The site on this toxin from Pricia sp. posed a problem of mixed chemistry. Its helices displayed leucine, isoleucine and tyrosine side chains among acidic and basic ones, with a short strand alongside, so a binder had to cover greasy surface without stranding the neighbouring charges. The binder was a nanobody of 122 residues, numbered sequentially along the chain rather than by an antibody scheme. All structures and binding outcomes here came from computation, not measurement.

Target sequence: MKNVRFSEKADIDLLLIARYTIHKFGLKQARIYKGELYDCIRSLAANPSLGRNASRYSDELKQFSCKSHSIFYMSMANGIFVIRLLNQRRDFDRHL

Starting nanobody: QVQLQESGGGSVQAGGSLKLSCAASGRSIGNLAMGWFRQAPGQDREFVATIFGGDYTEYADSVKGRFTISRDNAKNTGYLQMNSLKPEDTAVYYCAAGTWFGGDDEDEYSYWGQGTQVTVSS

Folding the sequences together gives this model.
Amino acid sequence: MKNVRFSEKADIDLLLIARYTIHKFGLKQARIYKGELYDCIRSLAANPSLGRNASRYSDELKQFSCKSHSIFYMSMANGIFVIRLLNQRRDFDRHL
Amino acid sequence: QVQLQESGGGSVQAGGSLKLSCAASGRSIGNLAMGWFRQAPGQDREFVATIFGGDYTEYADSVKGRFTISRDNAKNTGYLQMNSLKPEDTAVYYCAAGTWFGGDDEDEYSYWGQGTQVTVSS
């Protein structure tokens, strides 16, 4: 995915999302959900200002709600750096 | 970030076998999707196989039953076992890595190796 980098923790977040969604909803629905997450991520890479300020957790961190998850990221010169993808029902303080 | 290096290419007679390797550094491949793509001269790069979400695999129809994708997380290395090779399998083979779901869309893979040549002669 051009102009997007993922942290090591974000890689793990995505793996766990994939395992959960495949288990709960099956592979077809999990691929649809992946497409929706990736569309959000591509939109953020094209316009990093779409997310809201998440400086409560870190000065340059931004947050964007996408379906059932919040995408936490930072701007880069030519895109974004995705830090975490957390389920919106989670306590973000414990995971950020 | 993630660096990928293919090896194991070469020349083989039709019906033969080769095993390609993709050594990764920078990240654990157990947390990534890994894919193999190939490009014959004058053709678009085409999907071959992917391994993702732990152990889920998918294959292009043209290689299904003949090729097996696998990985060894302890060695941080992916593999493509190629059996019953045909002249139409002749191509440069590329290893790729991306997040969580693999697929046949090369745009989902952020990291690419430089390629290894496979030549299958009659």
């Amino acid at each position: 995915m051009k102009n997007v980098r993922f942290s090591e923790k974000a890689d793990i977040d995505l793996l766990l999302i994939a395992r959960y969604t495949i288990h709960k909803f099956g592979l077809k629905q999990a691929r649809i959900y992946k497409g929706e997450l990736y569309d959000c991520i591509r939109s953020l890479a094209a316009n990093p200002s779409l997310g809201r300020n998440a400086s409560r957790y870190s000065d340059e961190l931004k947050q964007f709600s996408c379906k059932s998850h919040s995408i936490f990221y930072m701007s880069m010169a030519n895109g974004i750096f995705v830090i975490r993808l957390l389920n919106q029902r989670r306590d973000f303080d414990r995971h950020l | 970030q993630v660096q990928l290096q293919e090896s194991g290419g070469g020349s083989v007679q039709a019906g033969g076998s080769l095993k390609l390797s993709c050594a990764a550094s920078g990240r654990s491949i157990g947390n990534l999707a890994m894919g193999w793509f190939r490009q014959a001269p004058g053709q678009d790069r085409e999907f071959v196989a992917t391994i993702f979400g732990g152990d889920y695999t998918e294959y292009a129809d043209s290689v299904k039953g003949r090729f097996t994708i696998s990985r060894d997380n302890a060695k941080n290395t992916g593999y493509l076992q190629m059996n019953s090779l045909k002249p139409e399998d002749t191509a440069v083979y590329y290893c790729a890595a991306g997040t969580w779901f693999g697929g046949d869309d090369e745009d989902e893979y952020s990291y690419w190796g430089q390629g290894t040549q496979v030549t299958v002669s009659s």

In the starting model, the binder's CDR3 laid T99, W100 and F101 against the target's helices, while D107 and S110 hydrogen-bonded to the backbone of target M1. R27 in CDR1 formed a salt bridge with target D11. In CDR2, F52 and Y56 touched target L27 and I22, and E58 paired with target R31. Every replacement below was made in the binder.

The first candidate, F101Q in CDR3, was predicted to lose affinity for the target. The phenylalanine had rested on target A18, I22, A30, R31 and K34, whereas the glutamine variant could not be placed with confidence. A polar amide was probably a poor cover for that largely nonpolar patch. The starting design was kept.

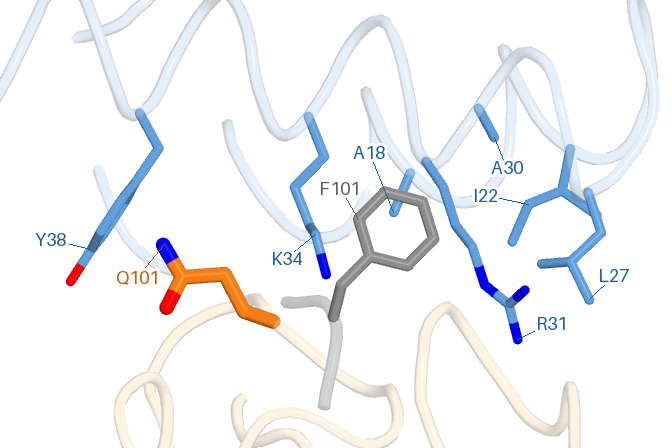
F101Q near target A18, I22, R31 and K34, with the old side chain in gray, the new one in orange and the target's residues in blue. In every panel, a dashed line is a polar contact in that particular model; some don't hold up in repeat predictions, and the text doesn't count them.

For W100M/S110Q, both in CDR3, the computed result was improved binding. Methionine retained the tryptophan's contacts with target L14, A18, K34, L37 and Y38, giving up I17. Glutamine preserved the serine's hydrogen bond to the backbone of target M1 and also lay against M1 and F6. A flexible hydrophobe at 100, the longer reach at 110, or both may have helped. This became the best design so far.

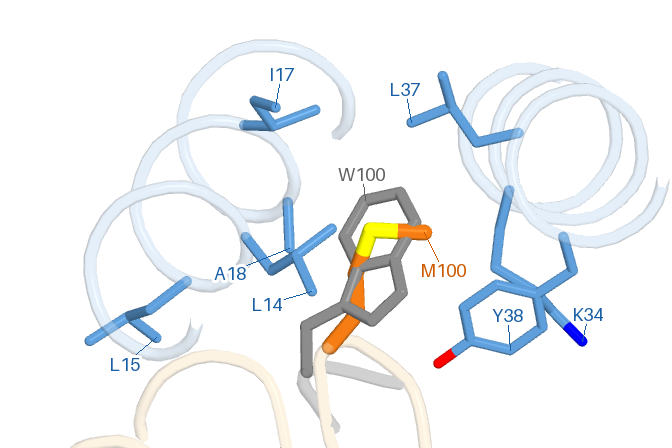
W100M among target L14, A18, K34, L37 and Y38.

The F101I/Y111F candidate performed far worse in the prediction than the best design so far and was dropped. It had no reliable docked arrangement. Binder F101 had covered target A18, I22, A30 and K34, while its CDR3 partner Y111 had made no lasting contact. That cast suspicion on the isoleucine, which is hydrophobic but branches close to the backbone, although its effect was not isolated.

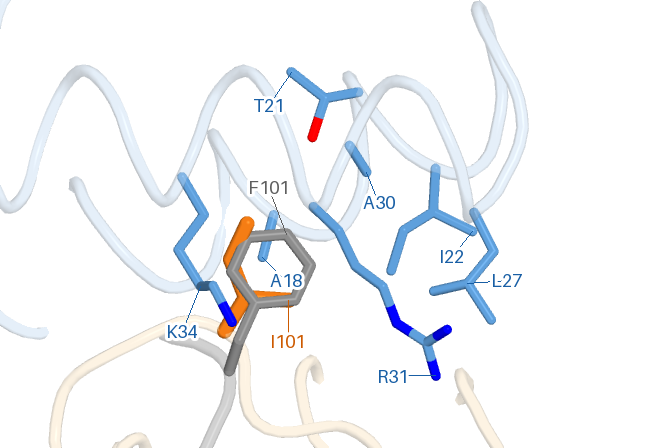
F101I beside target A18, I22, A30 and K34.

D107W in CDR3 was predicted to leave the nanobody a much poorer binder. The aspartate had made a backbone-to-backbone hydrogen bond with target M1 and a salt bridge with target R42. With tryptophan, the model settled on no convincing complex. The bulky ring may have been hard to fit where the two backbones met, and the aspartate stayed.

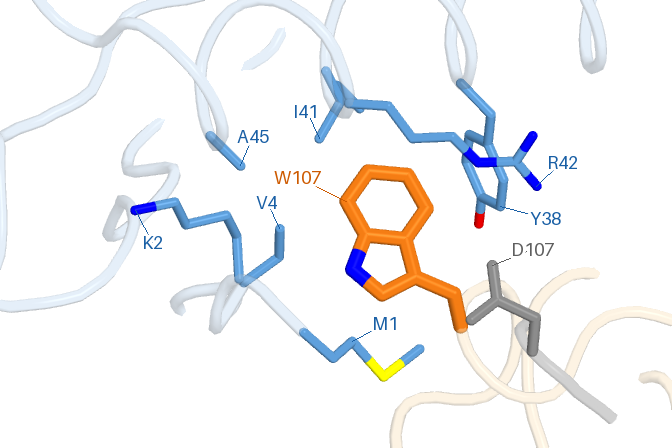
D107W near target M1, Y38 and R42.

According to the model, F101L/G102S increased binding. Leucine kept the phenylalanine's contacts with target A18 and K34 but exchanged I22 and A30 for L14 and Y38. Serine hydrogen-bonded to target Y38 through both backbone and side chain, where glycine had held no stable contact. Binder M100 meanwhile moved from target L14 to L15. The loop appeared to have reseated itself, with the credit undivided between the replacements, and both were carried forward.

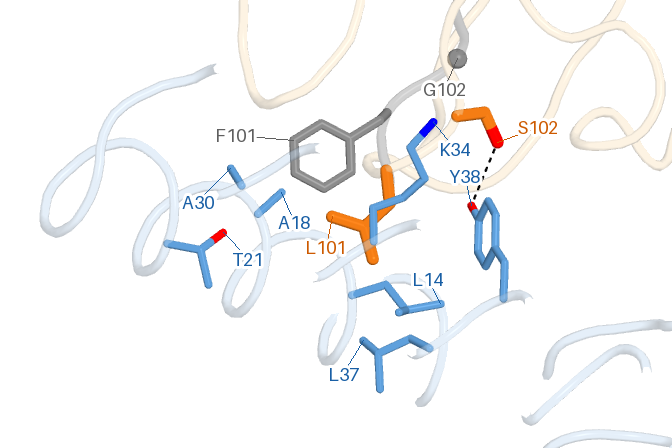
F101L and G102S with target L14, A18, K34 and Y38.

G53W/M100Q was expected to lose a great deal of affinity. Glycine 53 in CDR2 had only grazed target A18 and I22, and tryptophan spread over these as well as target L27, A30 and R31. Glutamine touched target L15, as methionine had. However, binder S102 lost its backbone hydrogen bond to target Y38, and binder D107 its bond to target M1. The ring may have displaced CDR3, or the amide may have suited the leucine poorly. Neither was retained.

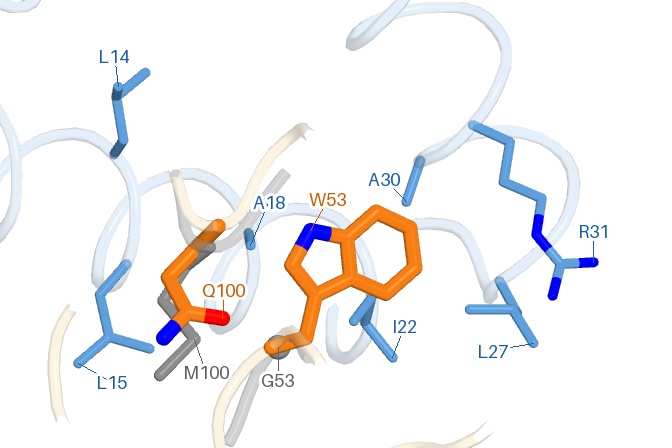
G53W and M100Q near target L15, A18, I22, L27 and R31.

For L32N in CDR1, the prediction was much poorer binding. Leucine had leaned on target D11, but asparagine found no consistent partner and the nanobody shifted on the target. Binder R27 lost its hydrogen bond to the backbone of target F6 and its contacts with S7 and E8. The leucine, which was kept, seemed to brace CDR1 despite having an acidic neighbour.

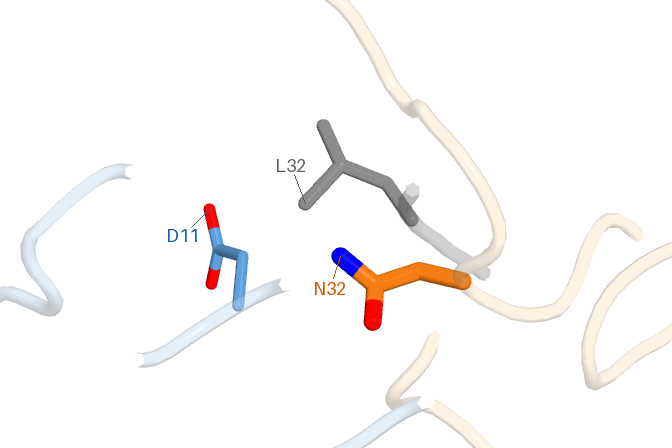
L32N next to target D11.

The E108D candidate, altered in CDR3, fared worse in the model than the best design so far. Aspartate kept the salt bridge to target K34 and the contact with Y38, but no longer packed against the lysine, and binder S102 lost its backbone bond to target Y38. Since the charge was unchanged, the glutamate's extra methylene probably supplied useful reach. Glutamate remained.

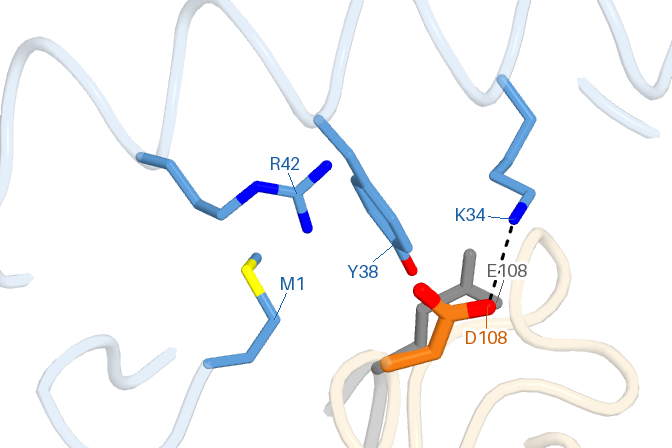
E108D with target K34, Y38 and R42.

F52W in CDR2 was predicted to make the nanobody a better binder. Phenylalanine had touched only target L27, whereas tryptophan also reached I22 and R31. The broader ring plausibly covered more of this nonpolar patch and the adjoining arginine. CDR3 adjusted too: M100 gained target L14 and A18, and L101 traded target A18 for F6, although some hydrogen bonds to target Y38 disappeared. This candidate became the best design so far.

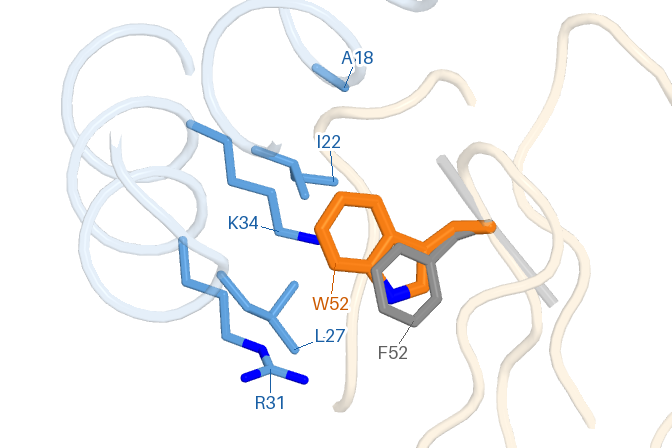
F52W against target I22, L27 and R31.

In the structural model, R27K/S102R sharply decreased binding. Lysine preserved the arginine's salt bridge to target D11 and its bond to the F6 backbone, but lost S7 and E8. Serine 102 had by then been bonding through its backbone to target K34, which the new arginine merely brushed, and binder L101 lost target F6 and L14. Repulsion between R102 and the target's lysine was one possible cause, the narrower coverage at 27 another. The pair was discarded.

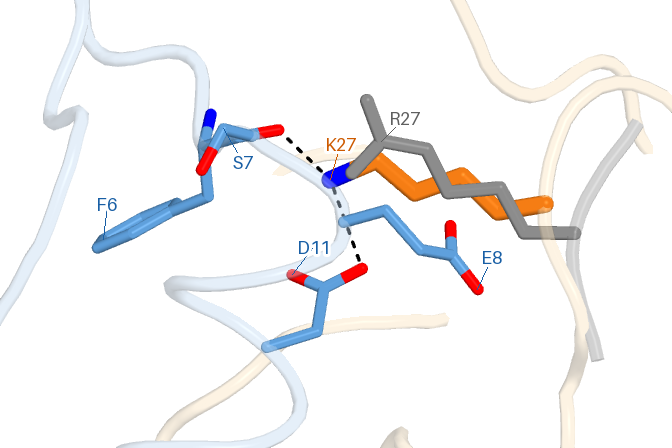
R27K beside target F6, S7, E8 and D11.

G53S/E108I was expected to give up much of the affinity and was not adopted. Serine skimmed target L15, A18, R19 and I22, where glycine had skimmed L15, and isoleucine sat on target Y38 as glutamate had. Elsewhere, binder R27 lost its bond to the backbone of target F6, and M100 and L101 each lost some packing. Crowding at 53 or removal of an acid near the target's basic residues could have been responsible.

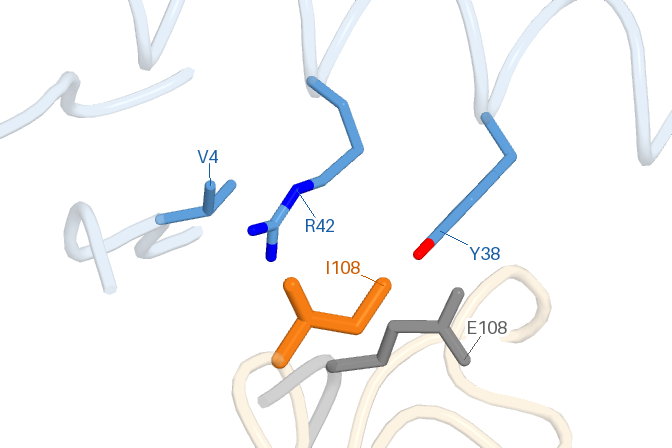
E108I near target V4, Y38 and R42, with the old binder laid onto the new pose.

For E108D, now in the design carrying W52, the computed verdict was poorer binding. Both acids touched target Y38, so the local contacts did not explain the difference. Binder T99 gained hydrogen bonds to target K34 and Y38, but binder Y56 lost target I22 and M100 lost target L14 and A18. The shorter side chain had thus scored below glutamate in two settings, and it was again left out.

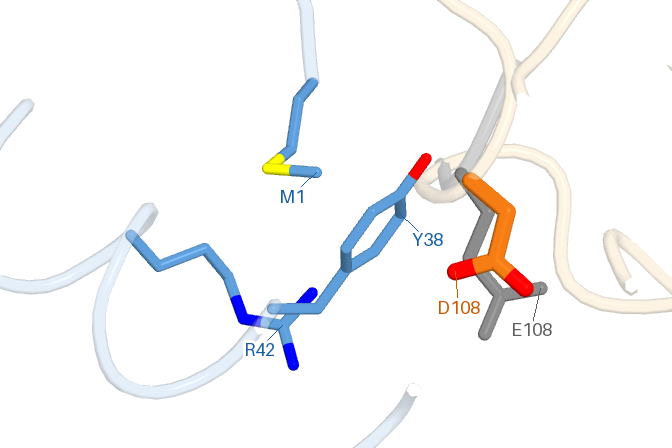
E108D near target M1, Y38 and R42.

The T99E/M100F candidate in CDR3 performed far worse than the best design so far in the prediction, with no trustworthy placement on the target. Threonine had packed against target F6 and L14, and methionine against L14, L15 and A18. Burying a carboxylate there would probably be costly. The phenylalanine could also have contributed, although an aromatic residue had occupied 100 in the starting design. Neither replacement was kept.

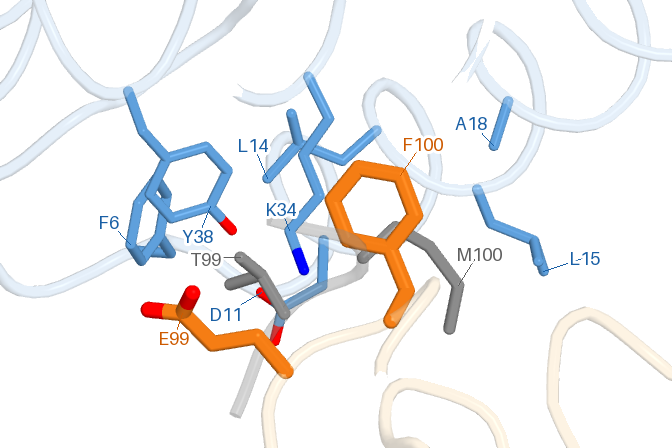
T99E and M100F among target F6, D11, L14, L15 and A18.

M100A/D107L was predicted to leave binding about unchanged. Of the methionine's contacts, alanine held only target L15, while binder L101 picked up target A18. Leucine 107 maintained the backbone pairing with target M1 but lost the aspartate's backbone bond to Y38. Unless the replacements offset each other, neither the long side chain at 100 nor the charge at 107 was essential. The best design so far stayed in place.

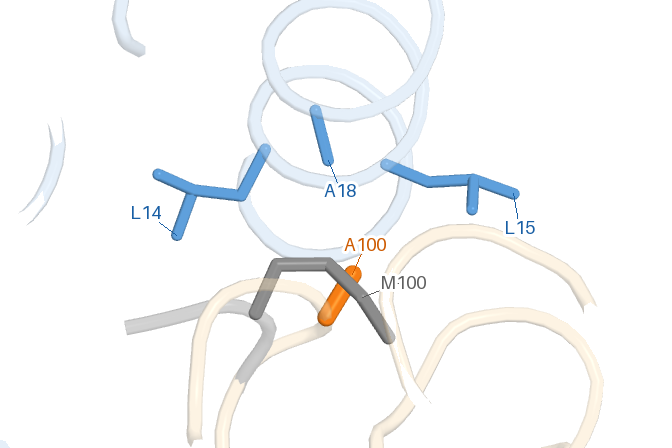
M100A facing target L14, L15 and A18.

According to the model, L32V/L101V greatly decreased binding. Valine 32 still touched target D11. Leucine 101 had nestled among target F6, L14, K34, L37 and Y38, but valine made only a backbone hydrogen bond to K34, and binder M100 lost target L15 and A18. The shorter, β-branched side chain at 101 was the likelier cause, though not a proven one, and both leucines were retained.

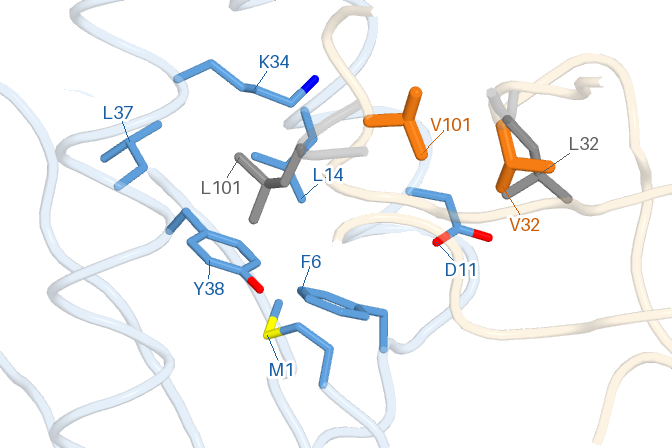
L32V and L101V with target F6, D11, L14, K34, L37 and Y38.

R27E/L101V was expected to lose much of the affinity, and no dependable complex emerged. Glutamate put a negative charge where arginine had paired with target D11 and lain against E8, making repulsion likely. Valine again replaced the leucine that had filled the space among target F6, L14, L37 and Y38. Either could have sufficed, and the candidate was set aside.

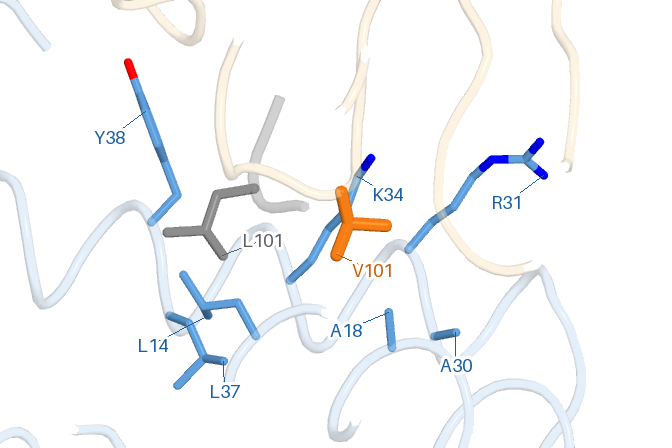
L101V near target L14, K34, L37 and Y38, with the variant laid onto the earlier design's pose.

The best design overall carried F52W/W100M/F101L/G102S/S110Q. It was predicted to bind far better than the starting nanobody, although confidence in its modelled interface was only moderate.

Final nanobody: QVQLQESGGGSVQAGGSLKLSCAASGRSIGNLAMGWFRQAPGQDREFVATIWGGDYTEYADSVKGRFTISRDNAKNTGYLQMNSLKPEDTAVYYCAAGTMLSGDDEDEYQYWGQGTQVTVSS

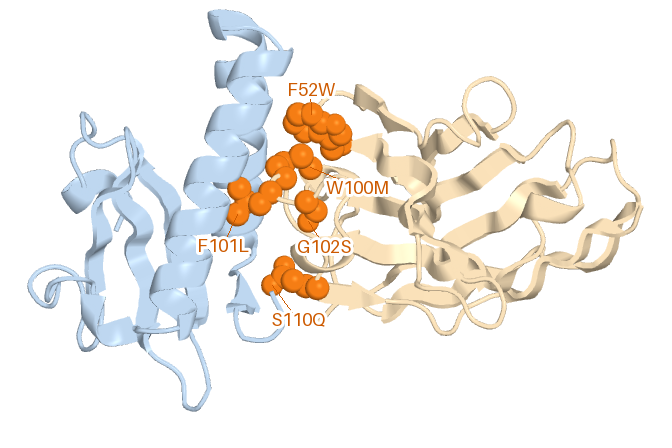
The whole final complex, with the target in pale blue, the binder in pale orange and the side chains that differ from the start as orange spheres.

Taken together, the predictions favored a nonpolar CDR3 core. Binder L101 lay among target F6, L14, K34, L37 and Y38, flanked by T99 and a more tolerant position 100, where methionine covered target L14, L15 and A18. Small S102 and the backbone of 107 supplied hydrogen bonds, Q110 lay on target M1 and F6, and glutamate was preferred at 108. In CDR2, the favored residue at 52 was tryptophan, spanning target I22, L27 and R31. In CDR1, arginine at 27 met target D11 and the F6 backbone, with leucine beside it at 32.

The clearest things to avoid, each tested alone, were glutamine at 101, asparagine at 32, tryptophan at 107 and aspartate at 108. On the weaker evidence of paired replacements, the predictions also disfavored β-branched residues at 101, side chains in place of G53, an acid at 99, arginine at 102 and the loss of R27.